An antibody Fv against a MoaD family protein

The target was a MoaD family protein, one of a group of small sulfur carriers with a ubiquitin-like fold. The site combined a largely hydrophobic patch on its beta strands with the neighboring loops and a short stretch of helix.

Target sequence: MIVKVKAFANLRKVFGGEMKVNLKEGAVLKDLLSPVFLPPKAAEAIIDNRSGNIKPSILILKNGRNIRFLGGLLAELEDGDEVSIFPPIGGG

Starting design: VH: QVQLVQSGAEVKKPGASVKVSCKASGYTFAFYFLHWVRQAPGQGLEWMGYIFPVLGITKYNEKFKGKATMTSDTSASTAYMELSSLRSDDTAVYYCAREGNYDVSMDYWGQGTTVTVSS VL: DIVMTQSPSTLSASVGDRVTITCKASQSIGSVVAWYQQKPGKAPKLLISDATNLQSGVPSRFSGSGSGTEFTLTISSLQPDDFATYFCQQITDDTSTFGQGTKLEIK

Folding the sequences together gives this model.
Amino acid sequence: MIVKVKAFANLRKVFGGEMKVNLKEGAVLKDLLSPVFLPPKAAEAIIDNRSGNIKPSILILKNGRNIRFLGGLLAELEDGDEVSIFPPIGGG
Amino acid sequence: QVQLVQSGAEVKKPGASVKVSCKASGYTFAFYFLHWVRQAPGQGLEWMGYIFPVLGITKYNEKFKGKATMTSDTSASTAYMELSSLRSDDTAVYYCAREGNYDVSMDYWGQGTTVTVSS
Amino acid sequence: DIVMTQSPSTLSASVGDRVTITCKASQSIGSVVAWYQQKPGKAPKLLISDATNLQSGVPSRFSGSGSGTEFTLTISSLQPDDFATYFCQQITDDTSTFGQGTKLEIK
Repeated sequence: MIVKVKAFANLRKVFGGEMKVNLKEGAVLKDLLSPVFLPPKAAEAIIDNRSGNIKPSILILKNGRNIRFLGGLLAELEDGDEVSIFPPIGGG
Repeated sequence: QVQLVQSGAEVKKPGASVKVSCKASGYTFAFYFLHWVRQAPGQGLEWMGYIFPVLGITKYNEKFKGKATMTSDTSASTAYMELSSLRSDDTAVYYCAREGNYDVSMDYWGQGTTVTVSS
Repeated sequence: DIVMTQSPSTLSASVGDRVTITCKASQSIGSVVAWYQQKPGKAPKLLISDATNLQSGVPSRFSGSGSGTEFTLTISSLQPDDFATYFCQQITDDTSTFGQGTKLEIK
């Protein structure tokens, strides 16, 4: 399945803009955010290496919905999904 | 320091409309959900809906669909809520509030805008 | 729709008392519950997020607990500044519901 990843503000520098990622059926958000699919600097910008959780002030939306309400890192992904990632500061 | 500063009190007649503003400072307005909450005199808090400015996403409490219209101007860091076809039971204090990105709660509130609808 | 029912509606207490306010959900919910304090003529102030997370700058005498259907705000030693109205809130990306409020009054 193909999932689109969009990063905003200074995160665009580490994502290289919009990305399309090919994942196995049944993949979850954690799989998408792994170093297997993301550049190392992108993963470091989003994930707290100590806890393995998303960094506190990073906002992640799946199709416009906060993943906090969709299972967090276990949020299910489907073909054609769009994942948007926002830093706390808009490129200041 | 995060601040939400709302427009001043309004007195309106039934059938009129009103547009309340909420100007944000101290954070990146476009990247946070912003909510509207009303409080009728002597009553509790009632959630009206939210806007996510950078993507233009809105969600309304079904009760206020057709009554309220939420918009934003990202370049001015300002959210707006317009109430149409005002009735006396629309008399309330209207708050804007920011949703925190980590703990999806309303961590900062505007001072409130009193809208009074009287004949 | 989820209904949040607070009890008591009014609570009379003295400075130094331990007070507890309860909020019940009409169905099981996760921990996305917040507590707010509101003084007359002022906007609500966030005290507790995620049922238990004390906000920065909120005195440690405030605490939250609960999960599922029952959530509790506790003030361990009531201070003069704590006389106010308290609201719980459940939060989703679709709807949000406040409890009806608990007015904490001086005895």

Binder residues carry the prefix H: for the heavy chain or L: for the light chain, and target residues have no prefix. Numbering is sequential along each chain and follows no antibody scheme. Nothing was measured in a laboratory: all structures were predicted, and each effect was judged from the computed interface.

In the starting model, CDR-H1 and CDR-H2 covered the hydrophobic patch around F8, L59, L61 and F86. CDR-H3 reached from P56 to R68 and F69, and light-chain aspartates paired with R65 and R68. Each variant was built from, and compared with, the best design so far, called the parent sequence.

The first variant carried H:V54->I, at a CDR-H2 valine that rested against F8 and F86. It ranked worse and was set aside. The isoleucine kept the contact with F86 but lost F8, which suggests that the larger side chain fitted less well against the two rings.

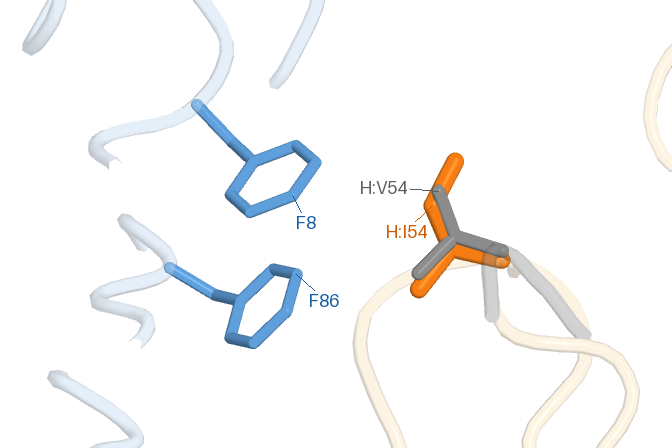
H:V54->I beside F8 and F86, with the old side chain in gray, the new one in orange and target residues in blue. Each close-up shows one of several predicted models, with close polar atoms joined by dashes; the text goes by what most predictions agree on, which may be fewer bonds.

The edit L:D94->E lengthened a CDR-L3 aspartate that had no consistent contact with the target. The calculation favored this variant, and it became the parent sequence. The glutamate found no lasting partner either, so the contacts did not explain the gain.

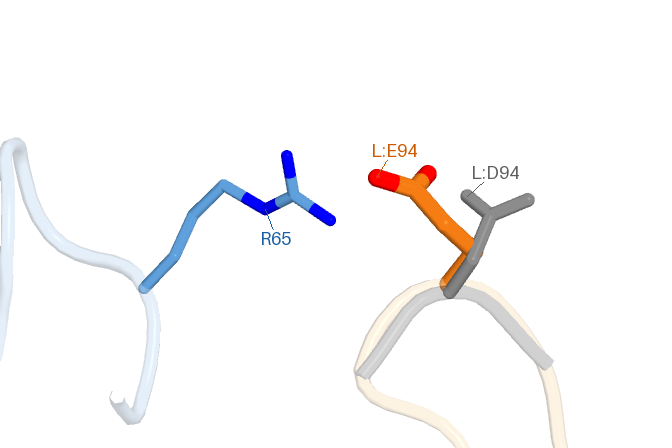
L:D94->E, shown with target R65.

In CDR-H3, H:V104->D replaced a valine that lay against R68 and F69 of the target helix. The variant was a far poorer predicted binder and was discarded. It could not be placed reliably on the target, leaving no new contacts to inspect. Although an acid can pair with arginine, the valine may have occupied a sheltered, nonpolar spot where a charge was costly to bury.

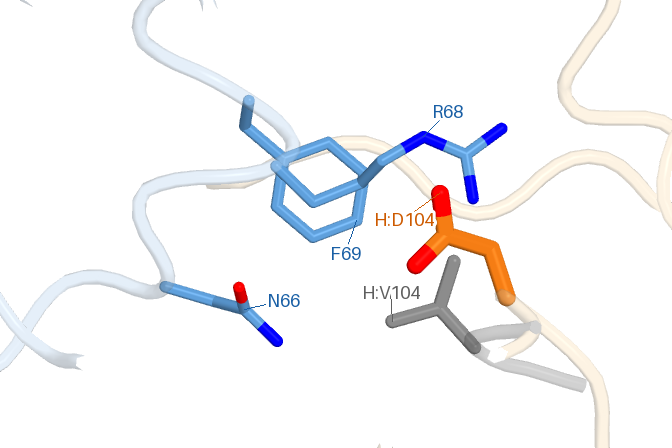
H:V104->D overlaid on the parent's pose, with N66, R68 and F69.

The pair H:Y102->W + L:D50->E enlarged a CDR-H3 tyrosine that touched P56 and a CDR-L2 aspartate that formed a salt bridge with R68. It underperformed in silico and was not kept. The tryptophan contacted target I54 and P56 and made a backbone hydrogen bond to R68, while the glutamate preserved the salt bridge. Nearby, however, H:N101 lost its hydrogen bond to the S57 backbone. The added bulk may have shifted the loop, although neither edit could be blamed individually.

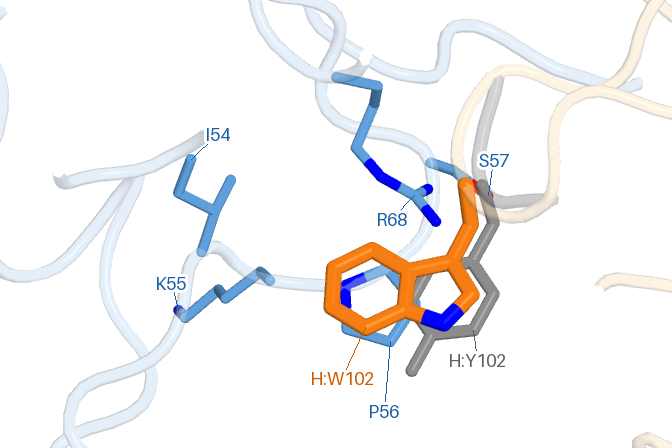
H:Y102->W with target residues I54, K55, P56, S57 and R68.

Next came H:F31->Y + L:D93->R. The CDR-H1 phenylalanine sat among F8, A9, F86, P87 and I89, while the CDR-L3 aspartate formed a salt bridge with R65 and touched F69. This variant ranked far worse, so the parent sequence stood. No dependable model of the complex emerged. An arginine facing R65 could have been repelled, and a hydroxyl could have been unwelcome in the hydrophobic cluster, but the two effects were not separated.

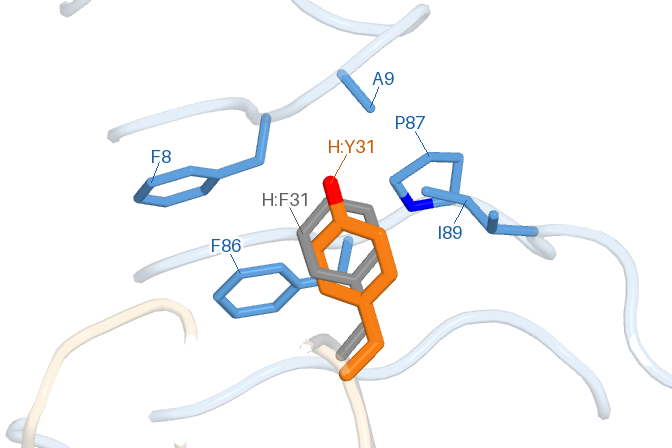
H:F31->Y among F8, A9, F86, P87 and I89.

The single edit H:F31->M changed the same phenylalanine, with the same nonpolar neighbors. The calculation strongly disfavored it, and it was dropped. Its position on the target was uncertain. Since methionine is also nonpolar, hydrophobicity alone appeared insufficient here, and the broad, rigid face of the ring probably mattered.

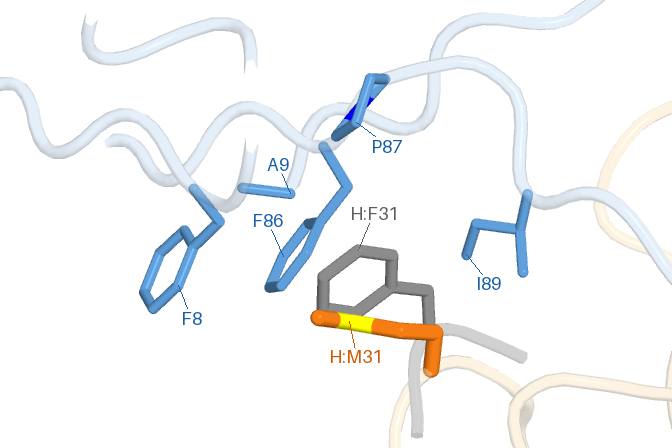
H:F31->M with F8, A9, F86, P87 and I89.

At the base of CDR-H3, H:E99->T replaced a glutamate that only grazed N66. The variant ranked about level with the parent sequence and was not adopted. Threonine made no persistent target contact, but other residues adjusted. H:F31 gained G90 and lost F8, H:N101 gained a backbone hydrogen bond to N66 and lost its packing against S57, and H:Y102 formed a main-chain hydrogen bond with P56. These changes may have roughly cancelled, and the negative charge seemed dispensable.

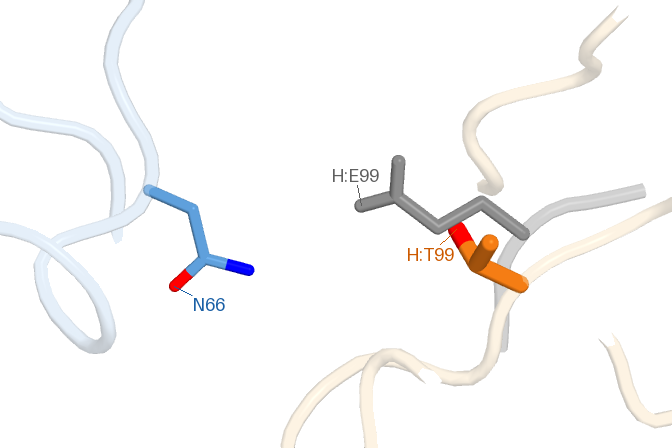
H:E99->T near target N66.

With H:V104->E, the valine against R68 and F69 gave way to a longer acid than before. The variant underperformed by a wide margin in silico and was rejected. As with aspartate, the prediction settled on no trustworthy arrangement. Extra reach did not help, which supported the inference that a carboxylate was ill suited to this spot.

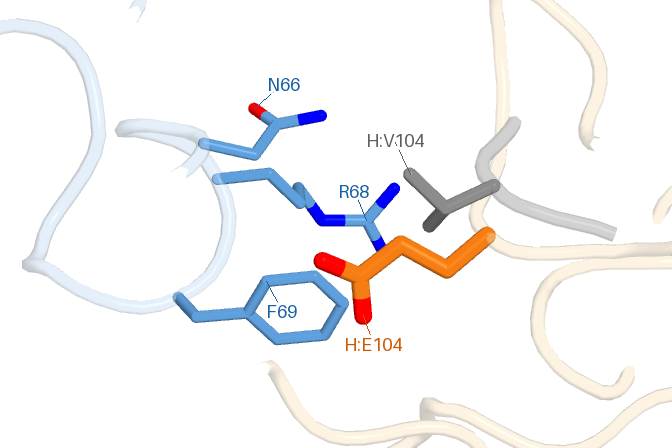
H:V104->E superimposed on the parent's pose, with N66, R68 and F69.

The combination H:F31->I + H:V54->I altered two residues that shared F8 and F86, with the phenylalanine also touching A9, P87 and I89. It ranked far below the parent sequence, which was retained. The complex could not be modelled with confidence. Because H:V54->I alone had cost less, losing the ring at H:F31 probably added to the damage.

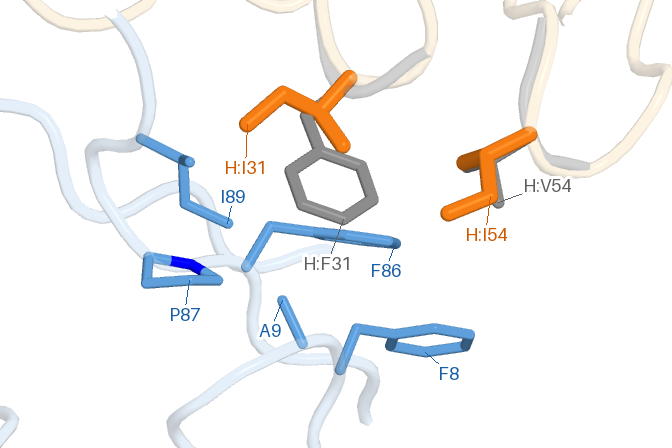
H:F31->I + H:V54->I with F8, A9, F86, P87 and I89.

In H:T28->S + H:E99->R, both original residues made only glancing contacts in the parent sequence, the CDR-H1 threonine with I89 and the glutamate with N66. The result was a much poorer predicted binder, and neither edit was kept. No reliable placement was obtained, and the slight original contacts did not account for so large a loss. A bulky cation at the base of CDR-H3 might have disturbed the loop, but the serine could also have contributed.

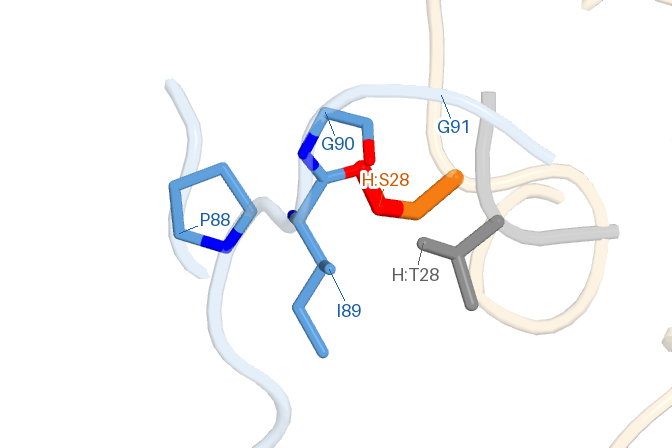
H:T28->S beside P88, I89, G90 and G91.

The edit H:N101->H exchanged a CDR-H3 asparagine that hydrogen-bonded to the S57 backbone and lay against S57 and L59. This variant outperformed the parent sequence in silico and took its place. Histidine preserved the hydrogen bond and the L59 contact, and H:Y32 acquired a hydrogen bond to the backbone of P88. The imidazole ring may have filled the same polar role while helping CDR-H1 settle against the target.

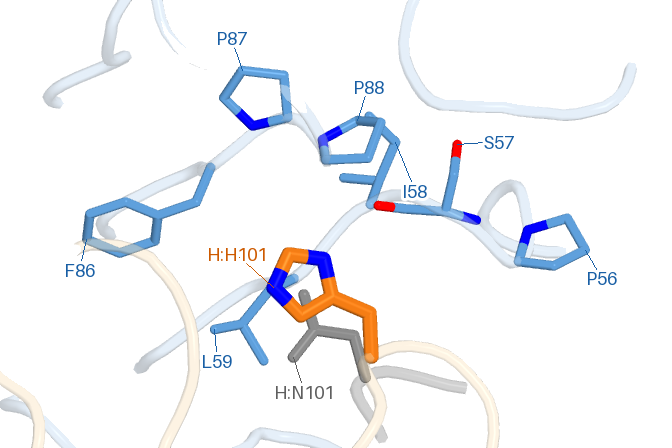
H:N101->H with P56, S57, I58, L59, F86, P87 and P88.

Back in CDR-H2, H:L55->R replaced a leucine that leaned on F86. The variant was heavily disfavored by the calculation and went no further. Its binding geometry was unresolved, but a long, charged side chain was plausibly a poor match for the aromatic surface that leucine had covered.

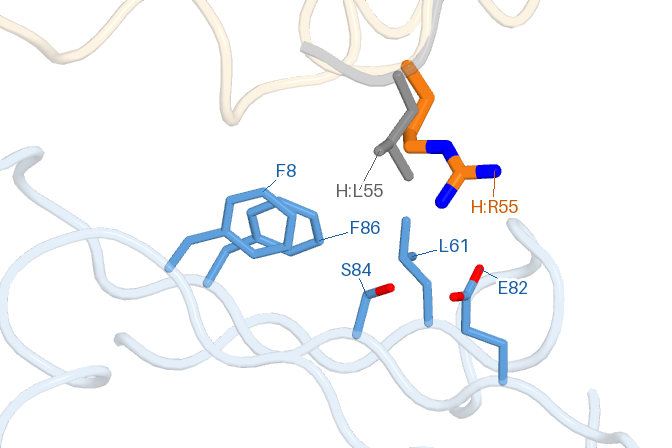
H:L55->R laid onto the parent's pose, with F8, L61, E82, S84 and F86.

The same leucine on F86 was then shortened by H:L55->V. This variant ranked far worse and was also discarded. Valine had no stable contact with the target, and H:I57 lost its contact with G64. Taken together with the arginine result, this suggested that the position needed both nonpolar character and enough length to reach F86.

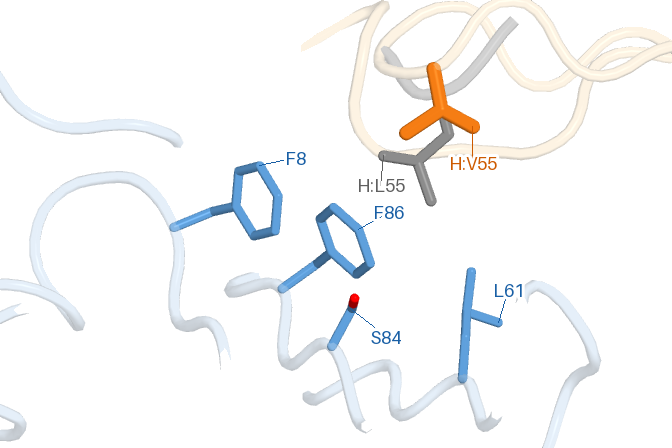
H:L55->V with F8, L61, S84 and F86.

Another variant combined H:Y102->K + L:T92->S. In this parent sequence the tyrosine touched P56 and made a backbone hydrogen bond to R68, while the CDR-L3 threonine only brushed F69. The variant was a better predicted binder, and both edits were carried forward. Lysine still lay against P56 and formed a backbone-to-backbone hydrogen bond with it in place of the bond to R68, while serine remained at the fringe of F69. The loop may have sat more comfortably this way, although neither edit was tested alone.

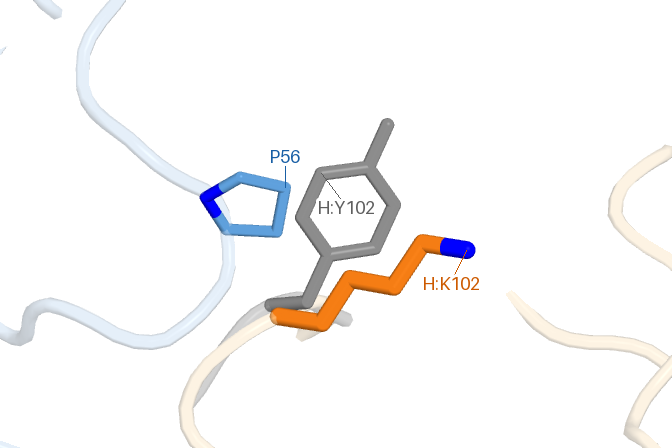
H:Y102->K next to target P56.

The edit H:V104->G removed the side chain that had rested on R68 and F69. The variant ranked worse and was not retained. Glycine made only faint contact with either residue, while L:I91 came to lie against F69. Lost nonpolar packing probably explained the decline. The penalty was smaller than with either acid, suggesting that a gap was easier to accommodate here than a negative charge.

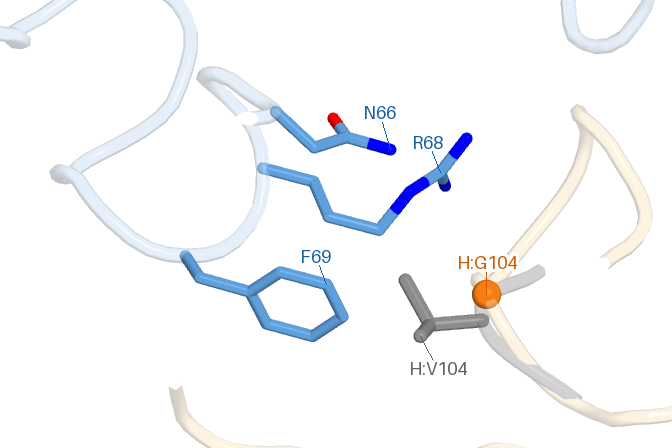
H:V104->G with N66, R68 and F69.

The pair H:V54->A + H:V104->G trimmed both the valine on F8 and F86 and the valine on R68 and F69. The calculation disfavored it, leaving the parent sequence unchanged. Alanine kept only F86, and glycine had no sustained target contact. Reduced packing was the likely cause, but since the glycine edit had ranked worse by itself, the share due to alanine was unclear.

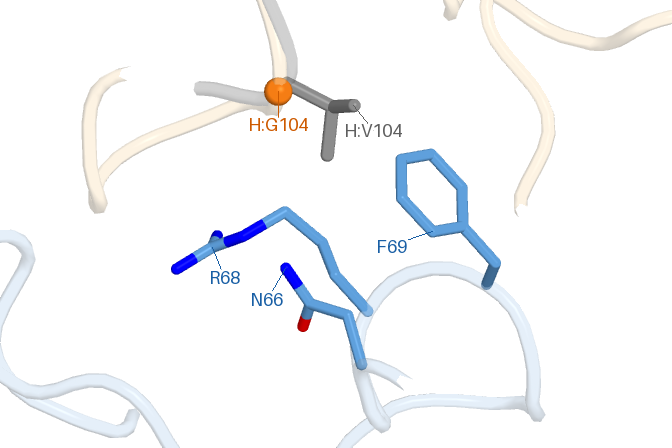
The H:V104->G edit of this pair, shown with N66, R68 and F69.

In H:F31->I + L:D93->S, the original phenylalanine touched F8, A9, F86, P87, I89 and G90, and the aspartate paired with R65 and lay against F69. The variant was a far poorer predicted binder and was rejected. Isoleucine reached only F86 and P87, while serine lost the salt bridge and scarcely met F69. H:H101 gained a hydrogen bond to the P87 backbone, but H:K102 lost its main-chain bond with P56. Both the reduced hydrophobic contact and the missing charge pair could have contributed.

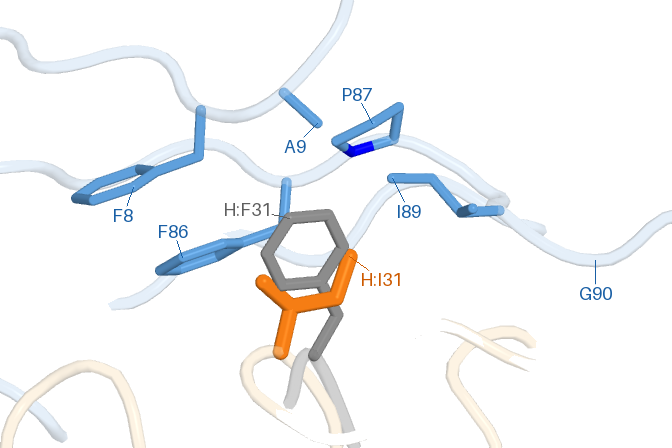
H:F31->I among F8, A9, F86, P87, I89 and G90.

The best design overall carried H:N101->H + H:Y102->K + L:T92->S + L:D94->E. It ranked far better than the starting design, and its interface was predicted with confidence.

Final design: VH: QVQLVQSGAEVKKPGASVKVSCKASGYTFAFYFLHWVRQAPGQGLEWMGYIFPVLGITKYNEKFKGKATMTSDTSASTAYMELSSLRSDDTAVYYCAREGHKDVSMDYWGQGTTVTVSS VL: DIVMTQSPSTLSASVGDRVTITCKASQSIGSVVAWYQQKPGKAPKLLISDATNLQSGVPSRFSGSGSGTEFTLTISSLQPDDFATYFCQQISDETSTFGQGTKLEIK

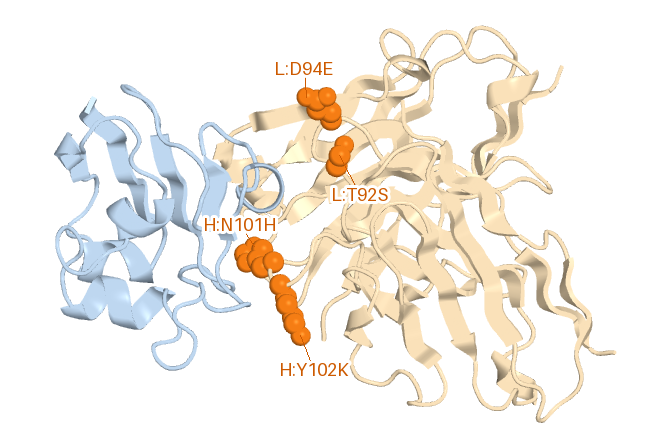
The whole final complex, with the target in pale blue, the binder in pale orange and the side chains that differ from the start as orange spheres.

For this target, the predictions favored closely fitted nonpolar side chains around F8 and F86: phenylalanine at H:31, valine at H:54 and leucine at H:55. H:F33 and H:F52 extended that surface over L61 and L59, although neither was varied. At the helix, the calculation preferred valine at H:104 against R68 and F69. The best design also kept the salt bridges from L:D50 to R68 and from L:D93 to R65, whose separate contributions were never isolated.

The predicted gains came in CDR-H3 and CDR-L3. Histidine was favored at H:101, where it kept a hydrogen bond to the S57 backbone. Lysine at H:102, whose main chain bonded to P56, was favored together with serine at L:92, and glutamate was favored at L:94 for no evident structural reason. The predictions argued against an acid or a glycine at H:104, an arginine or a shorter side chain at H:55, and even seemingly conservative hydrophobic swaps at H:31 and H:54.